A binder for this site on an ATP-binding protein from Helicobacter has to cover a long, largely nonpolar surface formed by helices and a connecting loop. Acidic and basic side chains lie among the nonpolar ones, so the problem is to bury hydrocarbon without stranding a charge away from water or a partner. All structures and outcomes here are computed, and none is measured.

The target sequence is: MFSHKVYLEGCALELRKICDDFAENAMQDDLGQKIRDEVLEDMLKIAHDLENLEQDAQYQRRRIDEQIEEAQSLMKKIDRNFHSQSETDKLMCEAKEQEKEANRRYDEYLKSKDKE

The starting design, a 69-residue minibinder, is: NDLREMVDETFDRYIEEIRERIPREGDDDGRARLEYMRRALEKMRAATLKILDALEDLEDAGLISRPAR

Modelled complex:
């Protein structure tokens, strides 16, 4: 009973502080925005769910089945978020390869026109 | 396991993207922010893996299970 609280104690605060600091202090360019959009939102959702789980553990100790169900839901969210991100990265890599090929063809067009 | 690897690979990808940009950043303030971003992502990874450690302890105890695909 008490060990479940200890297992997750402080994790939400640590993660939220890192994410809040990142949102405020990271670069405001395309790389900073990409990380905010693709990573930070998911991390803040995880931190929020952990905060709720920690509060429930403090006030509803006799409801262990409910706490276990919430931990199961958190596992599913983490799994889904990182699996979805892996698939998105794969699709973005394919799009970048197509963009590189298009840029290469456009550069070849410009070079042939300049030598005209 | 696979989830741990996905977490590591995801964060490594963004960290490497930052590392590749640092030598191209011409501004000292910009380079400092990029180093901050790299360290912050390493801390996020560590925090996520700590959460997974705790959840895996619950899984090993039979209290929760991995989601089905």
């Amino acid at each position: 009973m008490f060990s479940h609280k200890v297992y997750l104690e402080g994790c939400a605060l640590e993660l939220r502080k890192i994410c809040d600091d990142f949102a405020e202090n990271a670069m405001q360019d395309d790389l900073g925005q990409k990380i905010r959009d693709e990573v930070l939102e998911d991390m803040l959702k995880i931190a929020h769910d952990l905060e709720n789980l920690e509060q429930d553990a403090q006030y509803q100790r006799r409801r262990i089945d409910e706490q276990i169900e919430e931990a199961q839901s958190l596992m599913k969210k983490i799994d889904r978020n990182f699996h979805s991100q892996s698939e998105t990265d794969k699709l973005m890599c394919e799009a970048k390869e197509q963009e590189k090929e298009a840029n290469r063809r456009y550069d070849e067009y410009l070079k042939s026109k300049d030598k005209e | 396991n696979d989830l741990r690897e996905m977490v590591d690979e995801t964060f490594d990808r963004y960290i490497e993207e930052i590392r590749e940009r640092i030598p191209r950043e011409g501004d000292d303030d910009g380079r400092a922010r990029l180093e901050y971003m790299r360290r912050a992502l390493e801390k996020m990874r560590a925090a996520t893996l700590k959460i997974l450690d705790a959840l895996e302890d619950l899984e090993d105890a039979g209290l929760i299970s991995r989601p089905a695909r």

Round 1 changes binder Lys50 to Arg and Ala68 to Leu. Once this variant is adopted, the binder is predicted to bind more tightly, and it becomes the working design, the baseline for further substitutions. Arg50, in the second helix, keeps the lysine's salt bridge to target Glu14. In the tail, Leu68 grazes target Gln72, where alanine has no lasting contact. The pose also shifts, bringing binder Leu58 against target Leu8, and neither substitution can be credited alone.

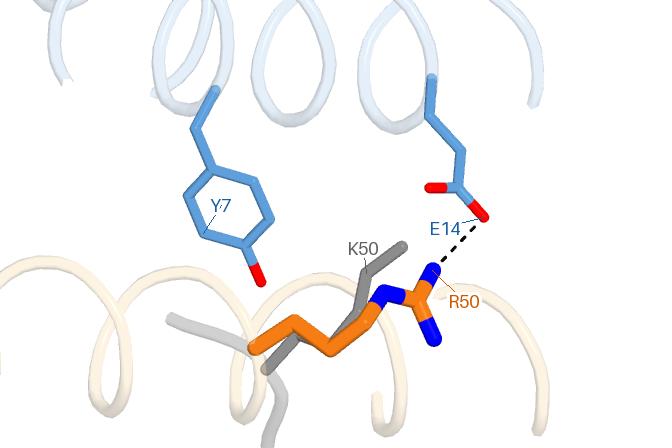
Lys50 to Arg beside target Tyr7 and Glu14, with the old side chain gray, the new one orange and target residues blue. Throughout, dashed lines are the polar contacts of just the one model drawn; some don't hold up in repeat predictions, and the text doesn't count them.

Round 2 changes Arg21 to His and Leu63 to Tyr. Carrying both, the binder forms a far weaker predicted interaction than the working design, and the pair is dropped. Arg21, in the first helix, lies against target Met27 and pairs with Asp29, while Leu63 only brushes target Arg61. The variant cannot be placed reliably. A shorter, mostly neutral histidine would probably lose the salt bridge, although the tyrosine may also contribute.

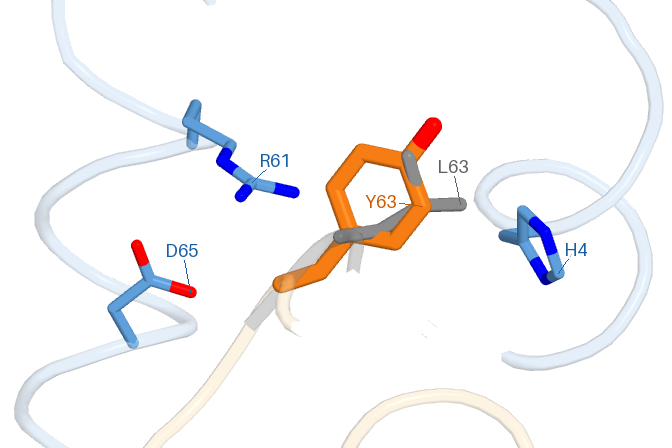
Leu63 to Tyr, laid onto the earlier pose, with target His4, Arg61 and Asp65.

Round 3 changes Asp2 to Asn. According to the prediction, this variant binds much like the working design, so Asp2 stays. Neither side chain makes a lasting target contact from this loop position, which may be why removing the charge matters little.

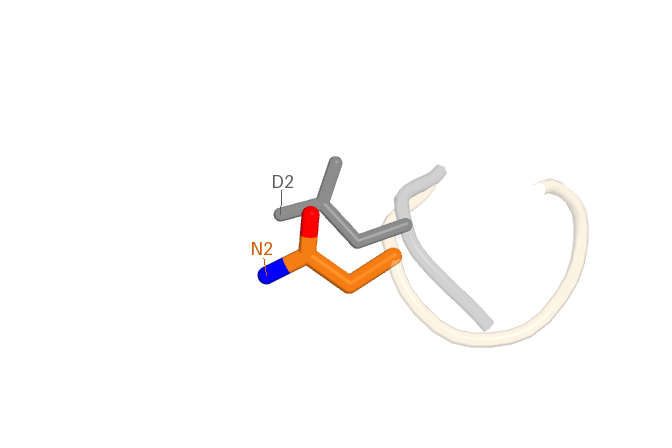
Asp2 to Asn, with the old binder laid onto the new pose and no target residue near enough to draw.

Round 4 changes Ile18 to Met. Modelled against the target, the variant shows a large loss in affinity and is set aside. Ile18, in the first helix, only lightly touches target Leu31 and Ile35, and the methionine variant has no dependable pose. Such slight contacts do not explain so large a loss.

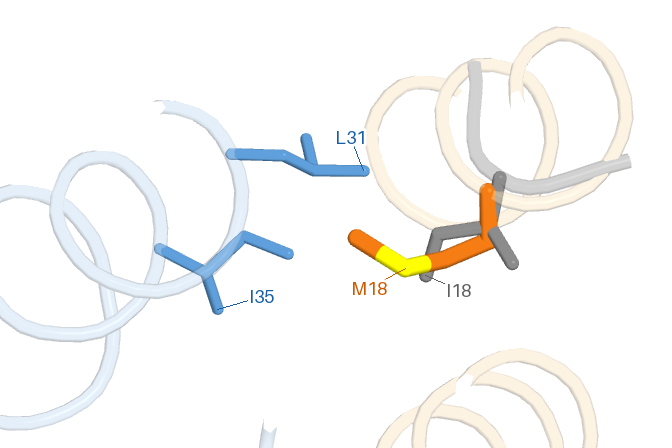
Ile18 to Met, laid onto the earlier pose, with target Leu31 and Ile35.

Round 5 changes Met37 to Tyr. Judged against the working design, this confers greatly diminished predicted binding, and Met37 stays. From the second helix, methionine nestles among target Phe22, Ala26, Met27 and Leu31, in and around the loop. No reliable pose emerges with tyrosine. A likely reading is that this pocket suits a slim, flexible, nonpolar chain better than a rigid ring bearing a hydroxyl.

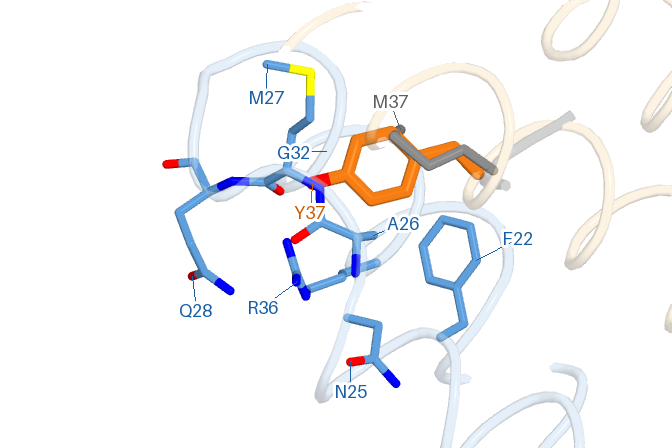
Met37 to Tyr, laid onto the earlier pose, with nearby target residues including Phe22, Ala26 and Met27.

Round 6 changes Val7 to Thr. With this substitution in place, the binder is expected to hold the target more tightly, and Thr7 joins the working design. A hydroxyl replaces a methyl in the first helix, but neither residue steadily touches the target. The pose shifts and binder Tyr14 gains contact with target Leu31, so the benefit is presumably indirect.

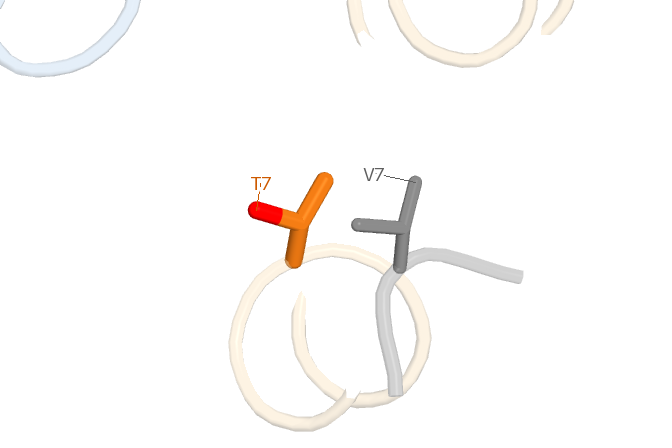
Val7 to Thr, with no target residue near enough to draw.

Round 7 changes Met37 to Arg and Met44 to Leu. With these two, the computed interaction is far weaker than that of the working design, and both methionines stay. Arg37 keeps target Phe22 and Met27, reaches Ile35 and forms a salt bridge with Asp29, but gives up Ala26 and Leu31. Leu44 keeps target Ile18 while trading Phe22 and Leu40 for Met43. Binder Tyr36 also loses its hydrogen bonds to the target backbone. The new ion pair apparently cannot make up for these changes, though the blame cannot be divided between the substitutions.

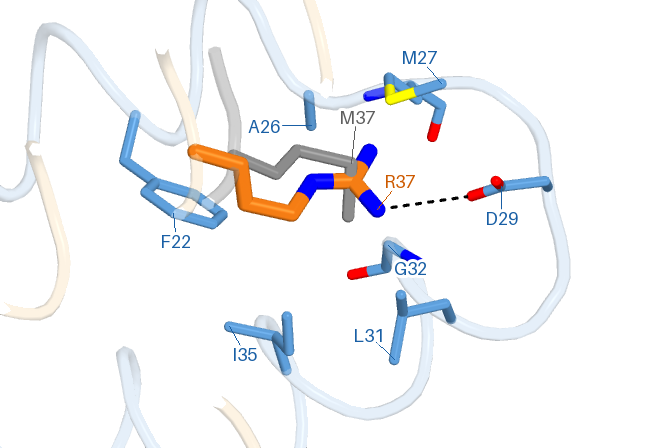
Met37 to Arg among target residues including Phe22, Met27, Asp29 and Ile35.

Round 8 changes Leu34 to Ile and Arg69 to Pro. The prediction has this variant binding far worse than the working design, and it is discarded. Leu34, in the second helix, rests on target Met27, and the terminal Arg69 skims target Lys45. The variant's placement is uncertain. Isoleucine branches closer to the backbone and might fit poorly beside Met27, but its effect is not separated from the proline's.

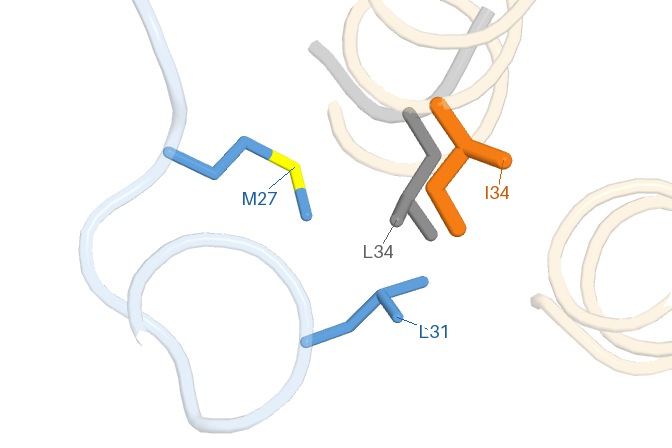
Leu34 to Ile beside target Met27 and Leu31.

Round 9 changes Tyr14 to Phe and Leu41 to His. The computed result is a large loss in affinity, and neither is kept. Tyr14 lies across target Leu31, Lys34, Ile35 and Val39 and hydrogen bonds to Glu38, while Leu41 meets target Ile35 from the second helix. Phenylalanine lacks the bonding hydroxyl, and histidine brings polarity to a nonpolar contact. Either could hurt, and there is no trustworthy pose to help decide.

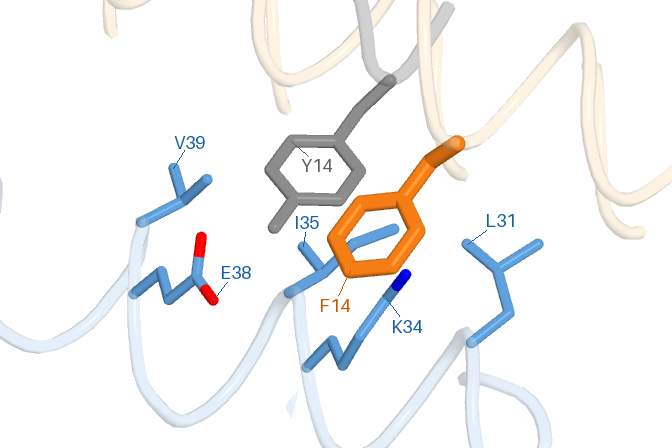
Tyr14 to Phe, laid onto the earlier pose, with target Leu31, Lys34, Ile35, Glu38 and Val39.

Round 10 changes Arg13 to Leu and Met37 to Ile. Relative to the working design, the pair sharply diminishes modelled binding and is dropped. Arg13, in the first helix, only grazes target Glu38, whereas Met37 occupies the pocket by target Phe22. No reliable pose is found. A poor fit of branched isoleucine would agree with the earlier results at position 37, although Leu13 may share the responsibility.

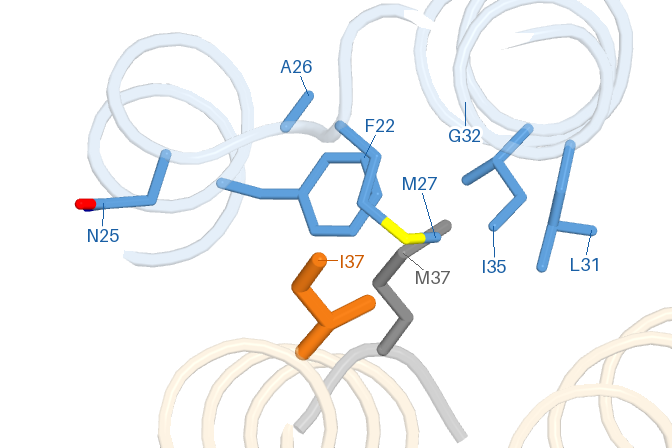
Met37 to Ile among target residues including Phe22, Ala26, Met27 and Leu31.

Round 11 changes Glu17 to Asn. Once it is introduced, the binder is predicted to bind more loosely, so Glu17 stays. This first-helix glutamate leans on target Leu31 and forms a salt bridge with Lys34. The shorter, neutral asparagine loses the bridge and scarcely reaches Leu31, so lost reach, lost charge or both may account for the result.

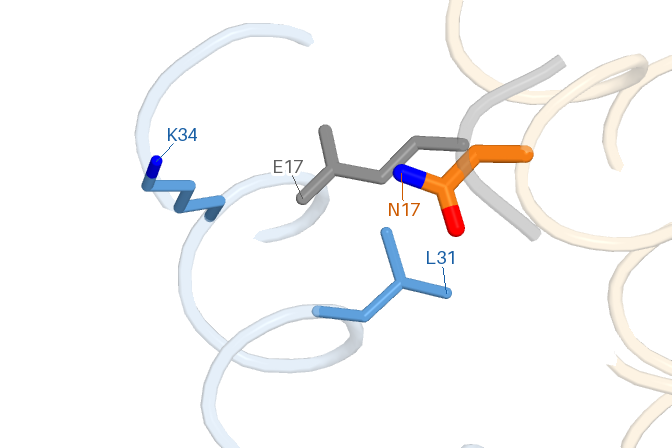
Glu17 to Asn beside target Leu31 and Lys34.

Round 12 changes Lys43 to Arg. Carrying it, the binder forms a predicted interaction that roughly matches the working design's, and Lys43 stays. Both side chains are positive and only brush target Ile18 from the second helix, so the interface hardly changes.

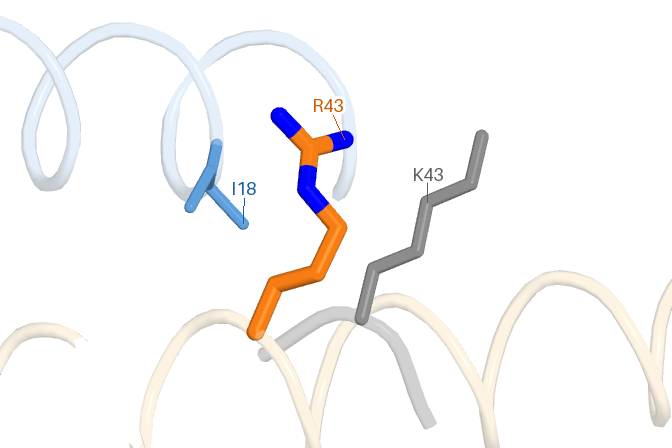
Lys43 to Arg beside target Ile18.

Round 13 changes Ala47 to Val and Thr48 to Ala. According to the prediction, this variant binds better than the working design, and both substitutions are carried forward. Where Ala47 just reaches target Glu14 and Leu15, valine sits firmly against them and Cys11. Next along the second helix, Thr48 grazes target Leu15, Met43 and Ile46, whereas alanine settles onto Met43. Adding bulk at one position and trimming its neighbor may seat the helix better, though neither change is tested alone.

Elsewhere, binder Leu41 gains target Phe22, binder Leu52 gains target Ile46, and binder Arg50 hydrogen bonds to the backbone of target Tyr7. Binder Ala54 and Leu55 lose their respective contacts with target Tyr7 and Leu50.

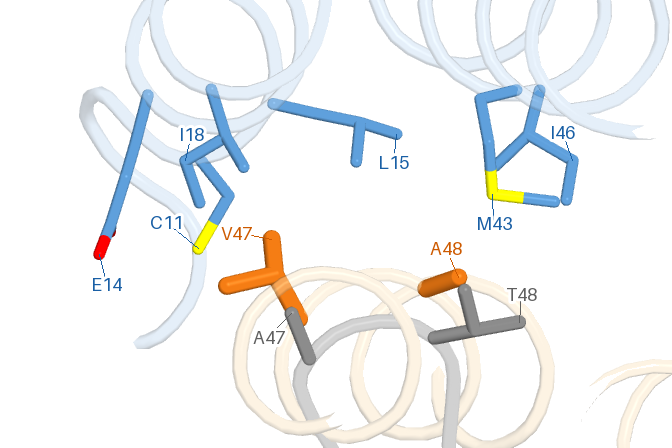
Ala47 to Val and Thr48 to Ala, with target Cys11, Glu14, Leu15, Ile18, Met43 and Ile46.

Round 14 changes Pro67 to Met. Modelled against the target, the variant shows essentially no change in affinity, and Pro67 stays. Neither residue holds a target contact from this tail position, so the longer side chain seems to have nothing to cover.

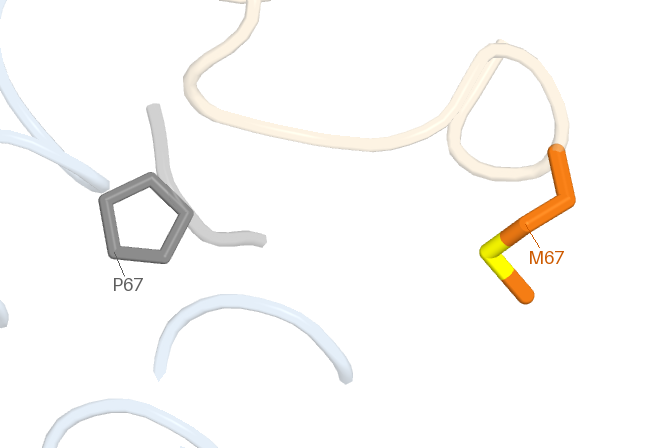
Pro67 to Met, with the old binder laid onto the new pose and no target residue near enough to draw.

Round 15 changes Tyr36 to Trp and Asp57 to Glu, both in the second helix. Judged against the working design, the pair leaves predicted binding about the same and is not kept. Tyr36 lies against target Asp21, Phe22 and Asn25, hydrogen bonding to the Asp21 side chain and the backbone of Asp21 and Phe22. Tryptophan loses those bonds but keeps the packing and adds target Ala26, so broader coverage may compensate. Either acid at position 57 only skims target His4.

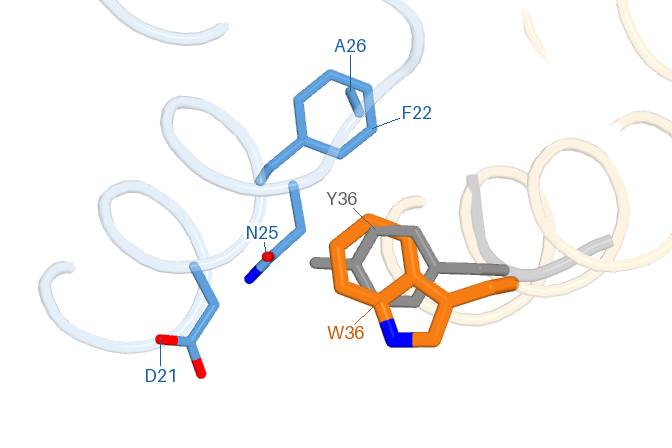
Tyr36 to Trp beside target Asp21, Phe22, Asn25 and Ala26.

Round 16 changes Glu17 to Trp and Leu34 to Phe. With both in place, the binder is expected to bind about as before, and the working design stands. Glu17 by now rests on target Leu31 without its salt bridge, and tryptophan covers both Leu31 and Lys34, suggesting that reach matters more than charge here. Phe34 keeps leucine's contact with target Met27 and adds Asp29. Binder Arg21 gains a salt bridge to target Asp30, yet these additions bring no clear benefit.

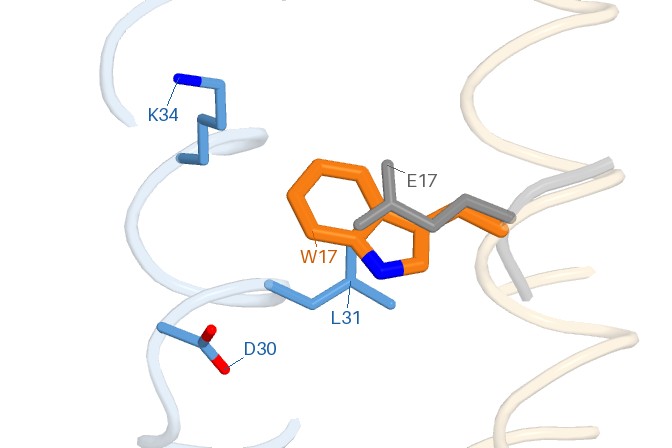
Glu17 to Trp beside target Asp30, Leu31 and Lys34.

The best design overall comes from round 13 and carries Val7 to Thr, Ala47 to Val, Thr48 to Ala, Lys50 to Arg and Ala68 to Leu. It is predicted to bind far better than the start, and its interface is modelled with confidence.

Its sequence is: NDLREMTDETFDRYIEEIRERIPREGDDDGRARLEYMRRALEKMRAVALRILDALEDLEDAGLISRPLR

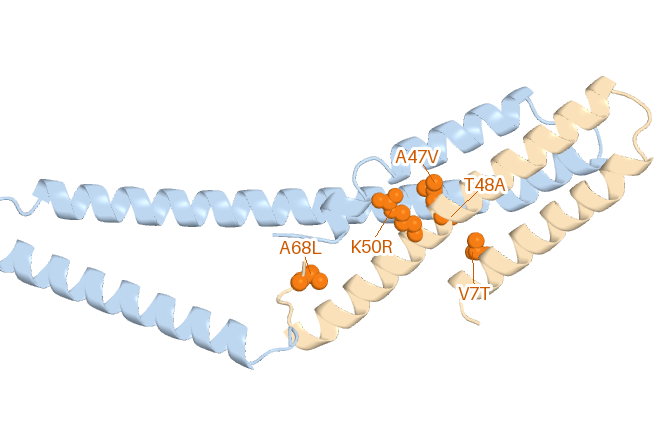
The whole final complex, with the target pale blue, the binder pale orange and side chains that differ from the start as orange spheres.

For this target, the predictions favor a closely fitted nonpolar face on the binder's second helix. Flexible Met37 and Met44, with Ala40 and Leu41, surround target Phe22, and Leu34 meets target Met27. Further along, a medium-sized Val47 beside a small Ala48 is favored, with Ile51 and Leu52 covering target Ile46. On the first helix, aromatic Phe11 and Tyr14 cover the area around target Val39.

The favored designs also give polar groups a partner: binder Tyr14 with target Glu38, binder Arg21 with target Asp29, and binder Arg33, Tyr36 and Arg50 with the target backbone. Position 17 appears to need enough length to reach target Leu31, and larger aromatics are tolerated at binder positions 17, 34 and 36 in the combinations tried. The predictions argue against replacing Met37, changing Ile18 to Met or shortening Glu17. Less certainly, because they are tested only alongside other substitutions, they disfavor histidine at binder position 21 or 41, phenylalanine at 14, isoleucine at 34 and leucine at 44.